# Designing a helical minibinder against a winged helix-turn-helix regulator: mutations at a greasy groove with a charged rim

The chemical problem here is a mixed surface. The target offers a long, mostly helical face lined with leucine, isoleucine, methionine and phenylalanine, and such a surface calls for well-fitted nonpolar side chains. Around that greasy strip sit arginines, aspartates and glutamates, which reward a partner of opposite charge and punish one of like charge. A binder has to satisfy both without forcing bulk into places that have no room for it.

The target is a winged helix-turn-helix transcriptional regulator from Lacticaseibacillus, and the sequence used may be a single domain of it. Proteins of this family typically bind DNA. Everything said below about structures and outcomes was predicted by computation; nothing was measured in a laboratory.

Target sequence: MAYSSAQQEALKEFKQDIGHLNALSNTNRQRLIMMLGAAKNNSGVKVSDLADAIGLSQPATSHHLKRLKDIGMVASRHEGNMIYYYLTLDDTIARLERLASALRRQTEEYETGESQDS

Starting binder, a 94-residue minibinder: SKKKKKKKKYKKLKKSAKKNLKEYKKYLKKAKKLAKDEGESEEKIKQLEKIIKAAEKALKSDNPGEIIIANYAAATARFIFLNVVLPEILARNQ

Predicted structure:
């Protein structure tokens, strides 16, 4: 294994985002993210409304939302007996910026073209 | 206002993502030339090009959720390119 410093950094940043990638690999979780992004108010969307819109039970919908919450892509708030979900973008944007920066540095390393073997 | 600040942050994310995709497309073009007559590598590059096209289309959206999904798809494709596809092509051309 002959990883350069840039390759090691890119691998590290990609590994830190594997949870986000796994969460986004599911069509229903993608639909939930898109629905929350389309919501006009920032106070969130009820779980029952999300479930109705994607055609799943409330328990199944809640399980998907919990996975998104665990990785920090959505947050929840309680109002009485109701649970509302909303997007949380700041941390996700920062993670994407770090990953993109690491991949750019790895690309630059390829541009210098230095080989370990002659 | 709060609305205006969120809209500005959103625009910055789109601009950054578009710039990154433009750079990535340049490297895929170079890799495609190196993979000439290598069917397996050419097919992998075609798959990566499809992901880029889908990400570019999604970045025209005003939906923050769609933009984030597109960014992660593009980043994944770039990671696979840099760490799997490109090394294979370079090893063949040594």
């Amino acid at each position: 294994m002959a990883y350069s410093s840039a390759q090691q950094e890119a691998l590290k940043e990609f590994k830190q985002d594997i949870g986000h990638l796994n969460a986004l690999s599911n069509t229903n979780r993608q639909r939930l993210i898109m629905m929350l992004g389309a919501a006009k108010n920032n106070s969130g969307v009820k779980v029952s409304d999300l479930a109705d819109a994607i055609g799943l039970s409330q328990p199944a919908t809640s399980h998907h939302l919990k996975r998104l919450k665990d990785i920090g892509m959505v947050a929840s708030r309680h109002e009485g007996n109701m649970i509302y979900y909303y997007l949380t973008l700041d941390d996700t944007i920062a993670r994407l910026e770090r990953l993109a920066s690491a991949l750019r540095r790895q690309t630059e390393e390829y541009e210098t073209g230095e080989s370990q073997d002659s | 206002s709060k609305k205006k600040k969120k809209k500005k942050k959103y625009k910055k994310l789109k601009k950054s993502a578009k710039k990154n995709l433009k750079e990535y497309k340049k490297y895929l073009k170079k890799a495609k030339k190196l993979a000439k007559d290598e069917g397996e590598s050419e097919e992998k590059i075609k798959q990566l090009e499809k992901i880029i096209k889908a990400a570019e289309k999604a970045l025209k959206s005003d939906n923050p959720g769609e933009i984030i999904i597109a960014n992660y798809a593009a980043a994944t494709a770039r990671f696979i390119f840099l760490n799997v596809v490109l090394p294979e092509i370079l090893a063949r051309n040594q």

Two binder helices did most of the work in the starting model. Helix 3 supplied the greasy contacts: Ile68, Ile69, Tyr72, Phe79 and Leu82 lay along the target's nonpolar strip. Helix 1 was rich in lysine and reached the charged rim, with Lys9 paired to the target's Asp90 and Glu23 paired to its Arg104. Each mutant below was compared with the parent sequence, meaning the best design up to that point.

## Lys6 to Ile, Lys9 to Asp, Glu23 to Arg

Following Lys6 to Ile, Lys9 to Asp and Glu23 to Arg, this binder was predicted to bind the target far more weakly, so the parent sequence stayed as it was. All three positions are on helix 1. In the parent, Lys6 hydrogen-bonded to the target's Asn42, Lys9 formed a salt bridge with Asp90 and packed against Ile93, and Glu23 formed a salt bridge with Arg104. The model of the mutant was too uncertain to show what replaced them. A likely reason is charge: two mutations put like charge opposite like, Asp facing Asp90 and Arg facing Arg104. The three changes came together, so their shares can't be separated.

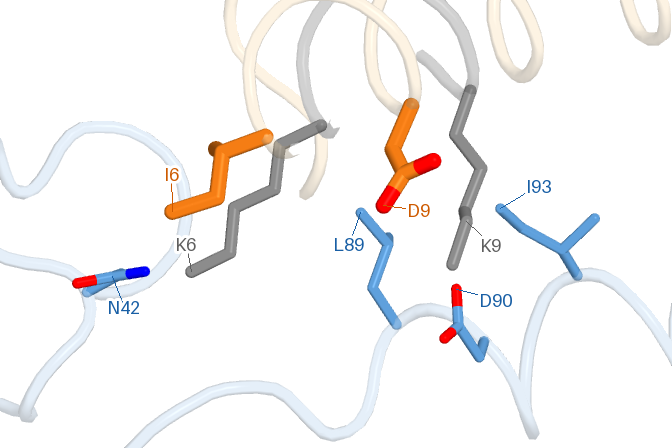
Close-up of Lys6 to Ile and Lys9 to Asp, with the old side chains in gray, the new ones in orange and the target's Asn42, Leu89, Asp90 and Ile93 in blue. Here and below, any dashes link polar atoms that lie close in one sampled model; the description keeps to bonds found in a majority of the models.

## Ile68 to Trp, Thr76 to Asn, Asn83 to Thr

Computed Ile68 to Trp, Thr76 to Asn and Asn83 to Thr vs. the parent sequence; the predicted outcome was strongly negative for binding, and none of the three was kept. These positions are spread along helix 3. Ile68 had packed against the target's Leu89 and Thr92, Thr76 against Phe14, and Asn83 had hydrogen-bonded to Gln106. No trustworthy placement emerged for the new side chains. Trp is much larger than Ile, so crowding at position 68 is a plausible contributor, but the trio doesn't isolate it.

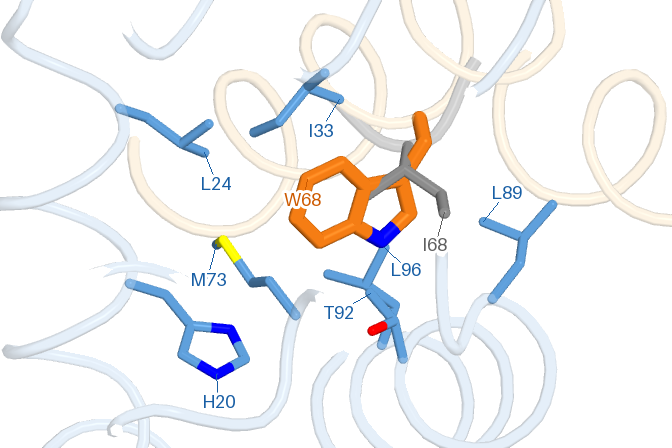
Close-up of Ile68 to Trp, with the target's His20, Leu24, Ile33, Met73, Leu89, Thr92 and Leu96.

## Asn20 to Glu, Phe79 to Met, Pro87 to Ile

The combination of Asn20 to Glu, Phe79 to Met and Pro87 to Ile was predicted to be strongly unfavorable for binding, and the parent sequence was again retained. Asn20, on helix 1, had hydrogen-bonded to the target's Arg104. Phe79, on helix 3, had packed against Leu11, Phe14 and Leu103, while Pro87, near the end of that helix, only skimmed Tyr110. The mutant's interface could not be modelled with confidence. Met is nonpolar but lacks an aromatic ring, which may have cost something beside Phe14. That remains a guess, because three mutations changed at once.

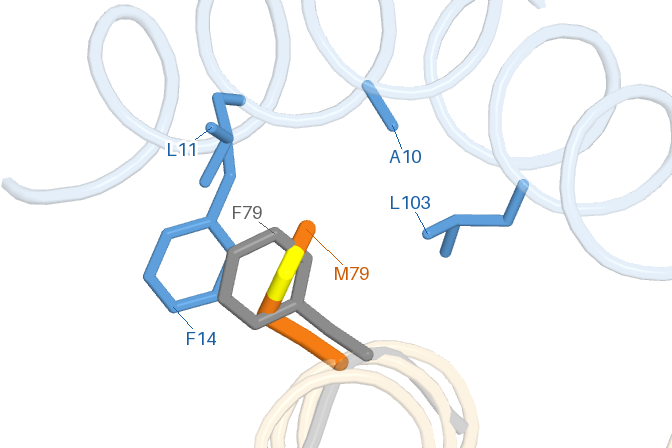
Close-up of Phe79 to Met, with the target's Ala10, Leu11, Phe14 and Leu103.

## Glu23 to Thr

Following Glu23 to Thr, this binder was predicted to bind the target more strongly, and the mutation became part of the parent sequence. On paper this is surprising. Glu23 had a salt bridge with the target's Arg104, whereas Thr23 did no more than graze Thr107 and Glu111. Leu82 on helix 3 also lost its packing against Thr107. The listed contacts therefore don't account for the gain. One possible factor is that Thr is uncharged and removes a negative charge from the neighborhood of the target's Glu111.

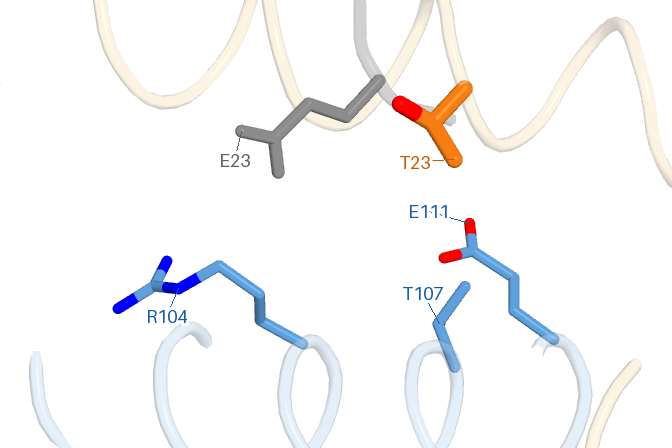
Close-up of Glu23 to Thr, with the target's Arg104, Thr107 and Glu111.

## Asn20 to Asp

Computed Asn20 to Asp vs. the parent sequence, which now carried Thr23; the predicted outcome was strongly positive for binding, and Asp20 was carried forward. By this stage Asn20 made only slight contact with the target's Ala100 and Arg104. Asp20 formed a salt bridge with Arg104. The two side chains are similar in size, so the simplest inference is that the added negative charge mattered, giving Arg104 a charged partner again after Glu23 had gone.

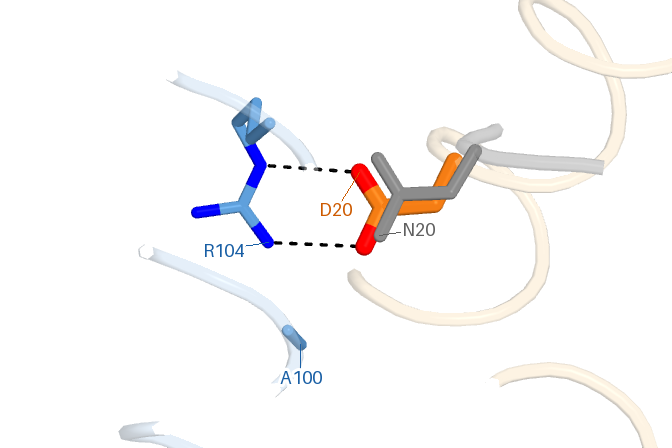
Close-up of Asn20 to Asp, with the target's Ala100 and Arg104.

## Asn63 to His, Gly65 to Tyr, Ile68 to Val

The combination of Asn63 to His, Gly65 to Tyr and Ile68 to Val was predicted to be strongly unfavorable for binding, and the parent sequence, with Thr23 and Asp20, was unchanged. Asn63 sits in the loop before helix 3, where its side chain hydrogen-bonded to the backbone of the target's Met34 and packed against Gly37. Gly65 made light contact with Ile33, Gly37 and Leu87, and Ile68 packed against Leu89, Thr92 and Leu96. The mutant gave no reliable interface to compare. Replacing Gly, which has no side chain, with bulky Tyr in a close-fitting spot is a reasonable suspect, though this mutant alone can't confirm it.

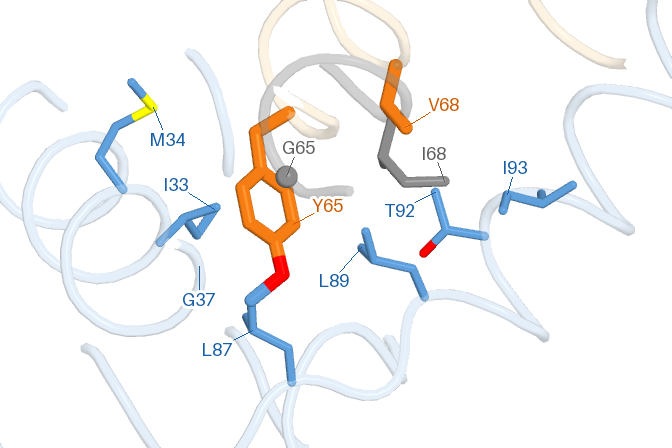
Close-up of Gly65 to Tyr and Ile68 to Val, with the target's Ile33, Met34, Gly37, Leu87, Leu89, Thr92 and Ile93.

## Ser16 to Ala

Following Ser16 to Ala, this binder was predicted to bind the target about as strongly as before, and the parent sequence kept Ser16. This helix 1 residue brushed against the target's Arg104, and Ala16 did the same. Losing one small hydroxyl group changed little, presumably because it was not making a hydrogen bond in the parent model.

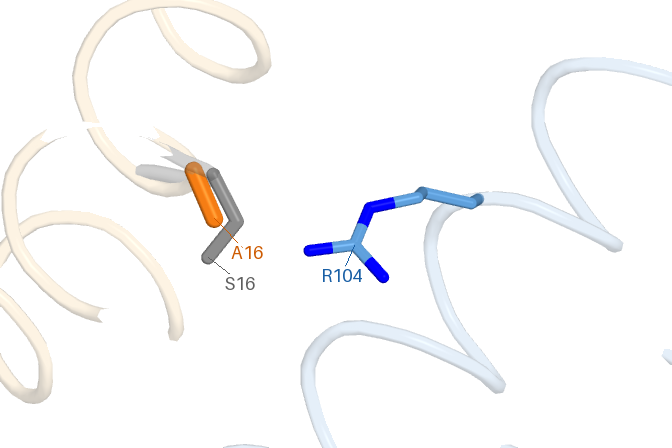
Close-up of Ser16 to Ala, with the target's Arg104.

## Ala17 to Leu

Computed Ala17 to Leu vs. the parent sequence; the predicted outcome was flat for binding, and Ala17 stayed. Neither Ala17 nor Leu17 had a lasting contact with the target, so the extra nonpolar bulk had nothing there to grip. The model did show new hydrogen bonds elsewhere, from Ser16 to the target's Arg104 and from the Arg78 side chain to the backbone of Ala100, but they brought no predicted gain.

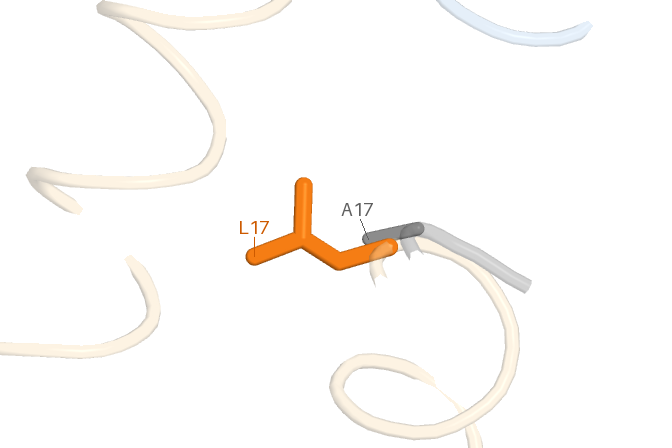
Close-up of Ala17 to Leu, where no target residue is close enough to be drawn.

## Gly65 to Phe

Gly65 to Phe was predicted to be strongly unfavorable for binding, and Gly65 was retained. This mutant tested the position by itself. Gly65, in the first turn of helix 3, lay lightly against the target's Ile33, Gly37 and Leu87, and no dependable interface was modelled once Phe took its place. Size is the probable issue: a large ring replaced a residue with no side chain. The result also makes Tyr65 a stronger suspect in the earlier triple mutant, without settling its share.

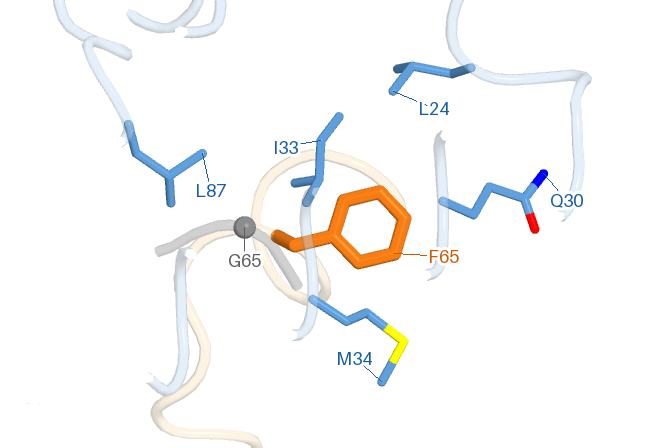
Close-up of Gly65 to Phe, with the target's Leu24, Gln30, Ile33, Met34 and Leu87.

## Leu82 to Phe

Following Leu82 to Phe, this binder was predicted to bind the target about as strongly as before, and the parent sequence kept Leu82. On helix 3, Leu82 packed against the target's Leu103 and Gln106. Phe82 packed against Thr107 and Tyr110 instead. One set of contacts was exchanged for another, which fits a position where either nonpolar side chain can find a surface to cover.

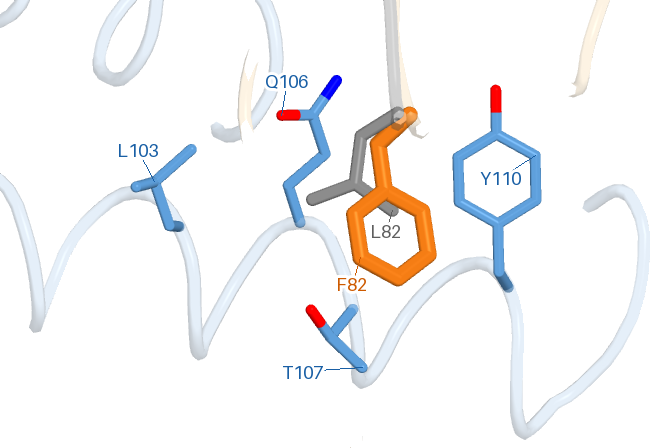
Close-up of Leu82 to Phe, with the target's Leu103, Gln106, Thr107 and Tyr110.

## Ile69 to Ser

Computed Ile69 to Ser vs. the parent sequence; the predicted outcome was strongly negative for binding, and Ile69 stayed. In helix 3, Ile69 packed against the target's Gln30, Ile33 and Met34. Ser69 kept only faint contact with Leu24 and Ile33. Ser is smaller and polar, so it probably could not replace the greasy surface that Ile had buried against this part of the target.

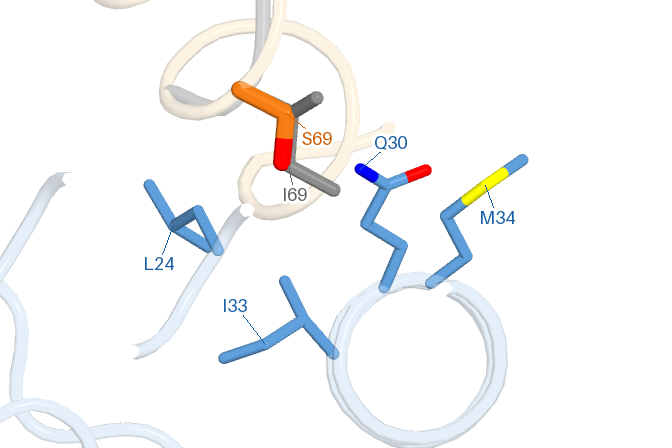
Close-up of Ile69 to Ser, with the target's Leu24, Gln30, Ile33 and Met34.

## Tyr10 to Phe

Tyr10 to Phe was predicted to be neutral for binding, and the parent sequence kept Tyr10. Both side chains packed against the target's Leu89 and Ile93 from helix 1. Phe is Tyr without the hydroxyl group, so the result suggests that the aromatic ring did the useful work here and the hydroxyl added little.

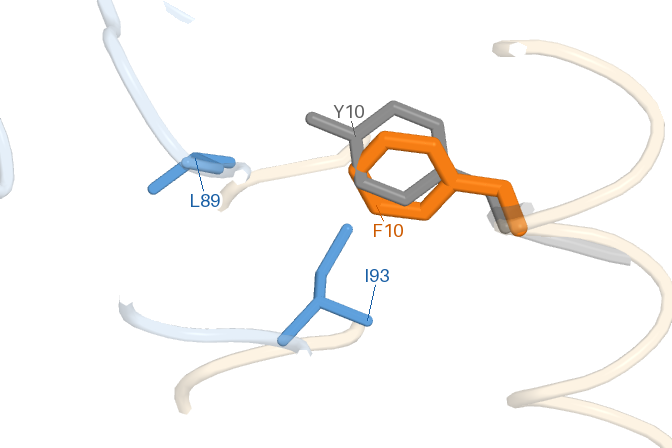
Close-up of Tyr10 to Phe, with the target's Leu89 and Ile93.

## Thr23 to Glu

Following Thr23 to Glu, this binder was predicted to bind the target about as strongly as before, so Thr23 remained. This mutation restored the original residue, now with Asp20 nearby. Glu23 ended up close to the target's Glu111, a like charge, and did not regain its salt bridge with Arg104. The choice at position 23 seemed to matter less than it had earlier, perhaps because Asp20 already supplied the negative charge for Arg104.

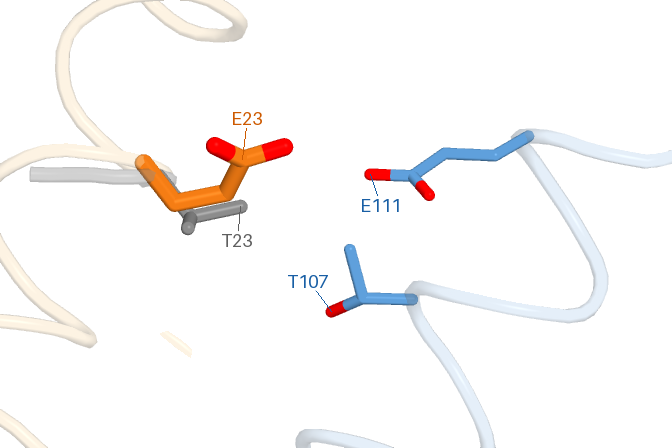
Close-up of Thr23 to Glu, with the target's Thr107 and Glu111.

## Phe79 to Trp

Computed Phe79 to Trp vs. the parent sequence; the predicted outcome was negative for binding, and Phe79 stayed. Trp79 kept the packing against the target's Leu11, Phe14 and Leu103 and even added Ala10. More contact did not mean a better prediction, and the contact list doesn't say why. The larger ring system may simply have fitted less comfortably.

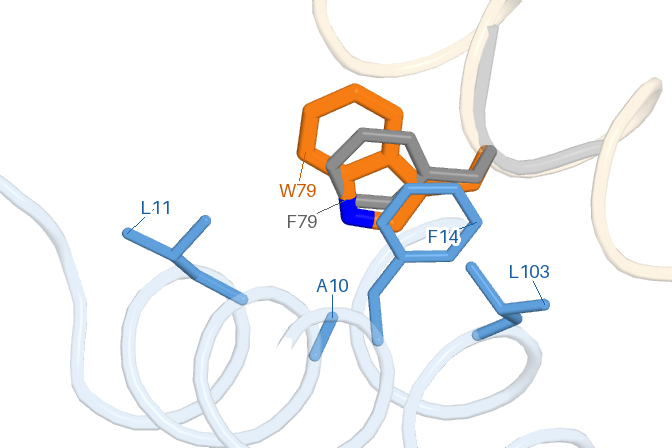
Close-up of Phe79 to Trp, with the target's Ala10, Leu11, Phe14 and Leu103.

## Leu13 to Ile

Leu13 to Ile was predicted to be neutral for binding, and the parent sequence kept Leu13. Either side chain packed against the target's Ile93 from helix 1. The two are equally greasy and nearly equal in size, which fits the flat result. A new hydrogen bond from Ser16 to Arg104 appeared in the mutant model, again without a predicted benefit.

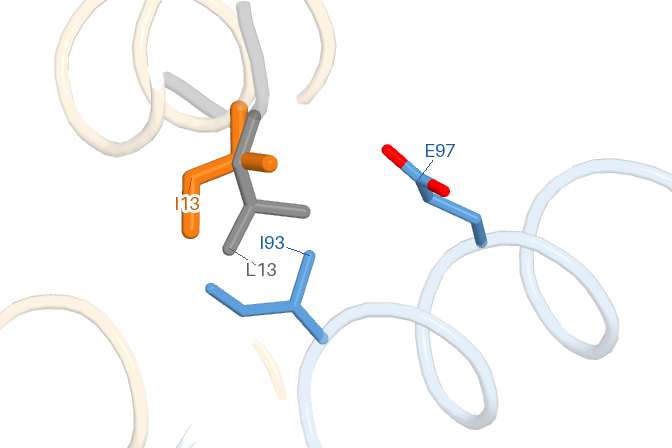
Close-up of Leu13 to Ile, with the target's Ile93 and Glu97.

## Ile69 to Leu, Arg78 to Val, Asn83 to Leu

Following Ile69 to Leu, Arg78 to Val and Asn83 to Leu, this binder was predicted to bind the target far more weakly, and none of the three was carried forward. Leu69 still packed against the target's Gln30, Ile33 and Met34. Val78 barely reached Leu103, which Arg78 had packed against. Leu83 packed against Leu11 and Phe14 but gave up Asn83's hydrogen bond to Gln106. The whole binder also shifted, and the Asp20 salt bridge with Arg104 was lost, along with Tyr10's packing on Ile93 and Tyr27's hydrogen bond to Glu111. New contacts from Lys6 and Ser16 did not compensate. Swapping polar residues for greasy ones at 78 and 83 may have contributed, but the individual effects can't be separated.

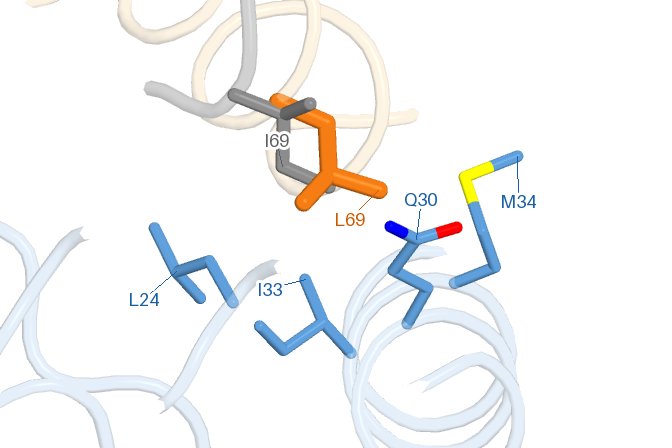
Close-up of Ile69 to Leu, with the target's Leu24, Gln30, Ile33 and Met34.

## Asn83 to Gln

Computed Asn83 to Gln vs. the parent sequence; the predicted outcome was flat for binding, and Asn83 stayed. Gln83 preserved the hydrogen bond to the target's Gln106 and added one from its side chain to the backbone of Gln7. Both residues carry the same amide group, so keeping that polar function is a sensible explanation for the unchanged prediction. Extra hydrogen bonds from Arg78 and from the backbone of Leu82 did not move it either.

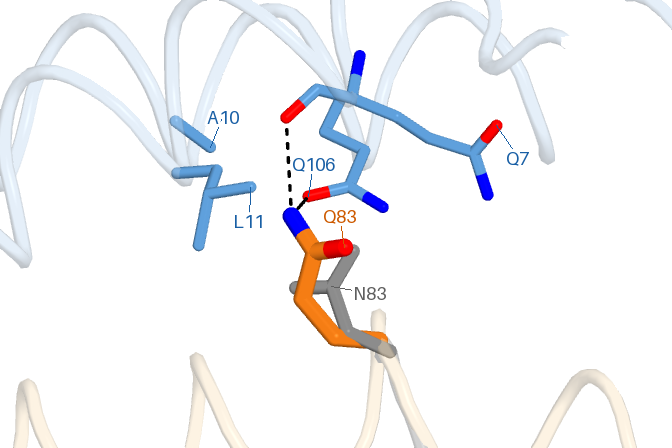
Close-up of Asn83 to Gln, with the target's Gln7, Ala10, Leu11 and Gln106.

## Tyr27 to His, Ile51 to Thr, Glu66 to Ala

The combination of Tyr27 to His, Ile51 to Thr and Glu66 to Ala was predicted to be favorable for binding, and all three mutations entered the parent sequence. On helix 1, His27 kept the packing against the target's Tyr110 and Glu111 and the hydrogen bond to Glu111, but lost contact with Thr107. Position 51, on helix 2, had no lasting target contact before or after. On helix 3, Ala66 still packed against Met34, as Glu66 had. Meanwhile Arg78 gained packing and a hydrogen bond with Thr107. That new contact may have helped, but nothing here shows which mutation deserves credit.

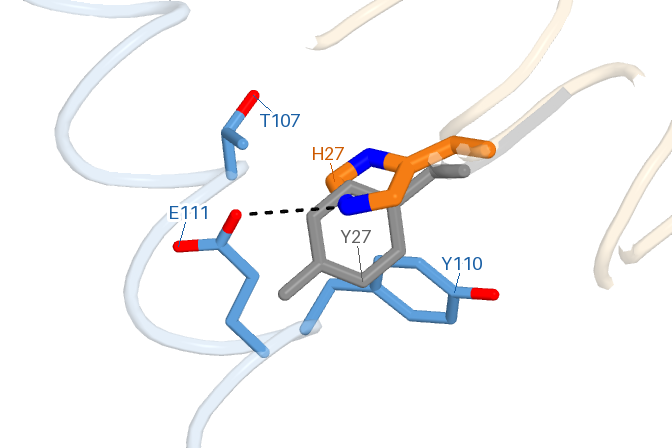
Close-up of Tyr27 to His, with the target's Thr107, Tyr110 and Glu111.

## The best design overall

This last mutant was the best of the series, and it was predicted to bind far more strongly than the starting design. It differs from the start by Asn20 to Asp, Glu23 to Thr, Tyr27 to His, Ile51 to Thr and Glu66 to Ala.

Final binder: SKKKKKKKKYKKLKKSAKKDLKTYKKHLKKAKKLAKDEGESEEKIKQLEKTIKAAEKALKSDNPGAIIIANYAAATARFIFLNVVLPEILARNQ

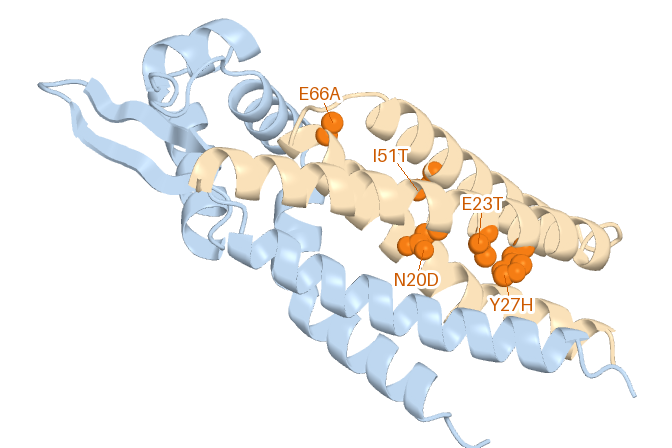
The whole final complex, with the target in pale blue, the binder in pale orange and the side chains that differ from the start shown as orange spheres.

## What this target wants from a binder

The predictions favor a greasy helix 3 with carefully sized side chains. Position 69 needs a nonpolar residue against the target's Ile33 and Met34: Ser failed badly, while Leu kept the contacts but was tested only within a failing trio. Position 79 favors Phe over the larger Trp; Met failed only in company. Position 82 accepts Leu or Phe. Ile68 and Tyr72 also anchor the final model, but Ile68 was changed only in combinations and Tyr72 never was.

Position 65 is best left as Gly. Phe there was strongly unfavorable by itself, and the mutant with Tyr failed too. Just before it, Asn63 holds the backbone of Met34, though its own importance was never isolated.

On the rim, the clearest lesson is an acid at position 20 to pair with the target's Arg104. Asp worked alone; Glu appeared only in a failing trio, before the other improvements, so it remains unsettled. Position 23 has no strong need for an acid once Asp20 is present. At position 83, an amide that can reach Gln106 looks safe, as either Asn or Gln. Near Asp90, the predictions lean toward keeping Lys9 and avoiding an acid, although that evidence comes from a combined mutant.

Elsewhere on helix 1, position 10 wants an aromatic ring and position 13 a Leu or Ile, both facing Ile93. Positions 16 and 17 tolerated what was tried. His27 and Ala66 belong to the best design, but their separate value is unknown. Finally, the predictions warn against counting contacts: Trp79 gained one and did worse, while Thr23 lost a salt bridge and did better.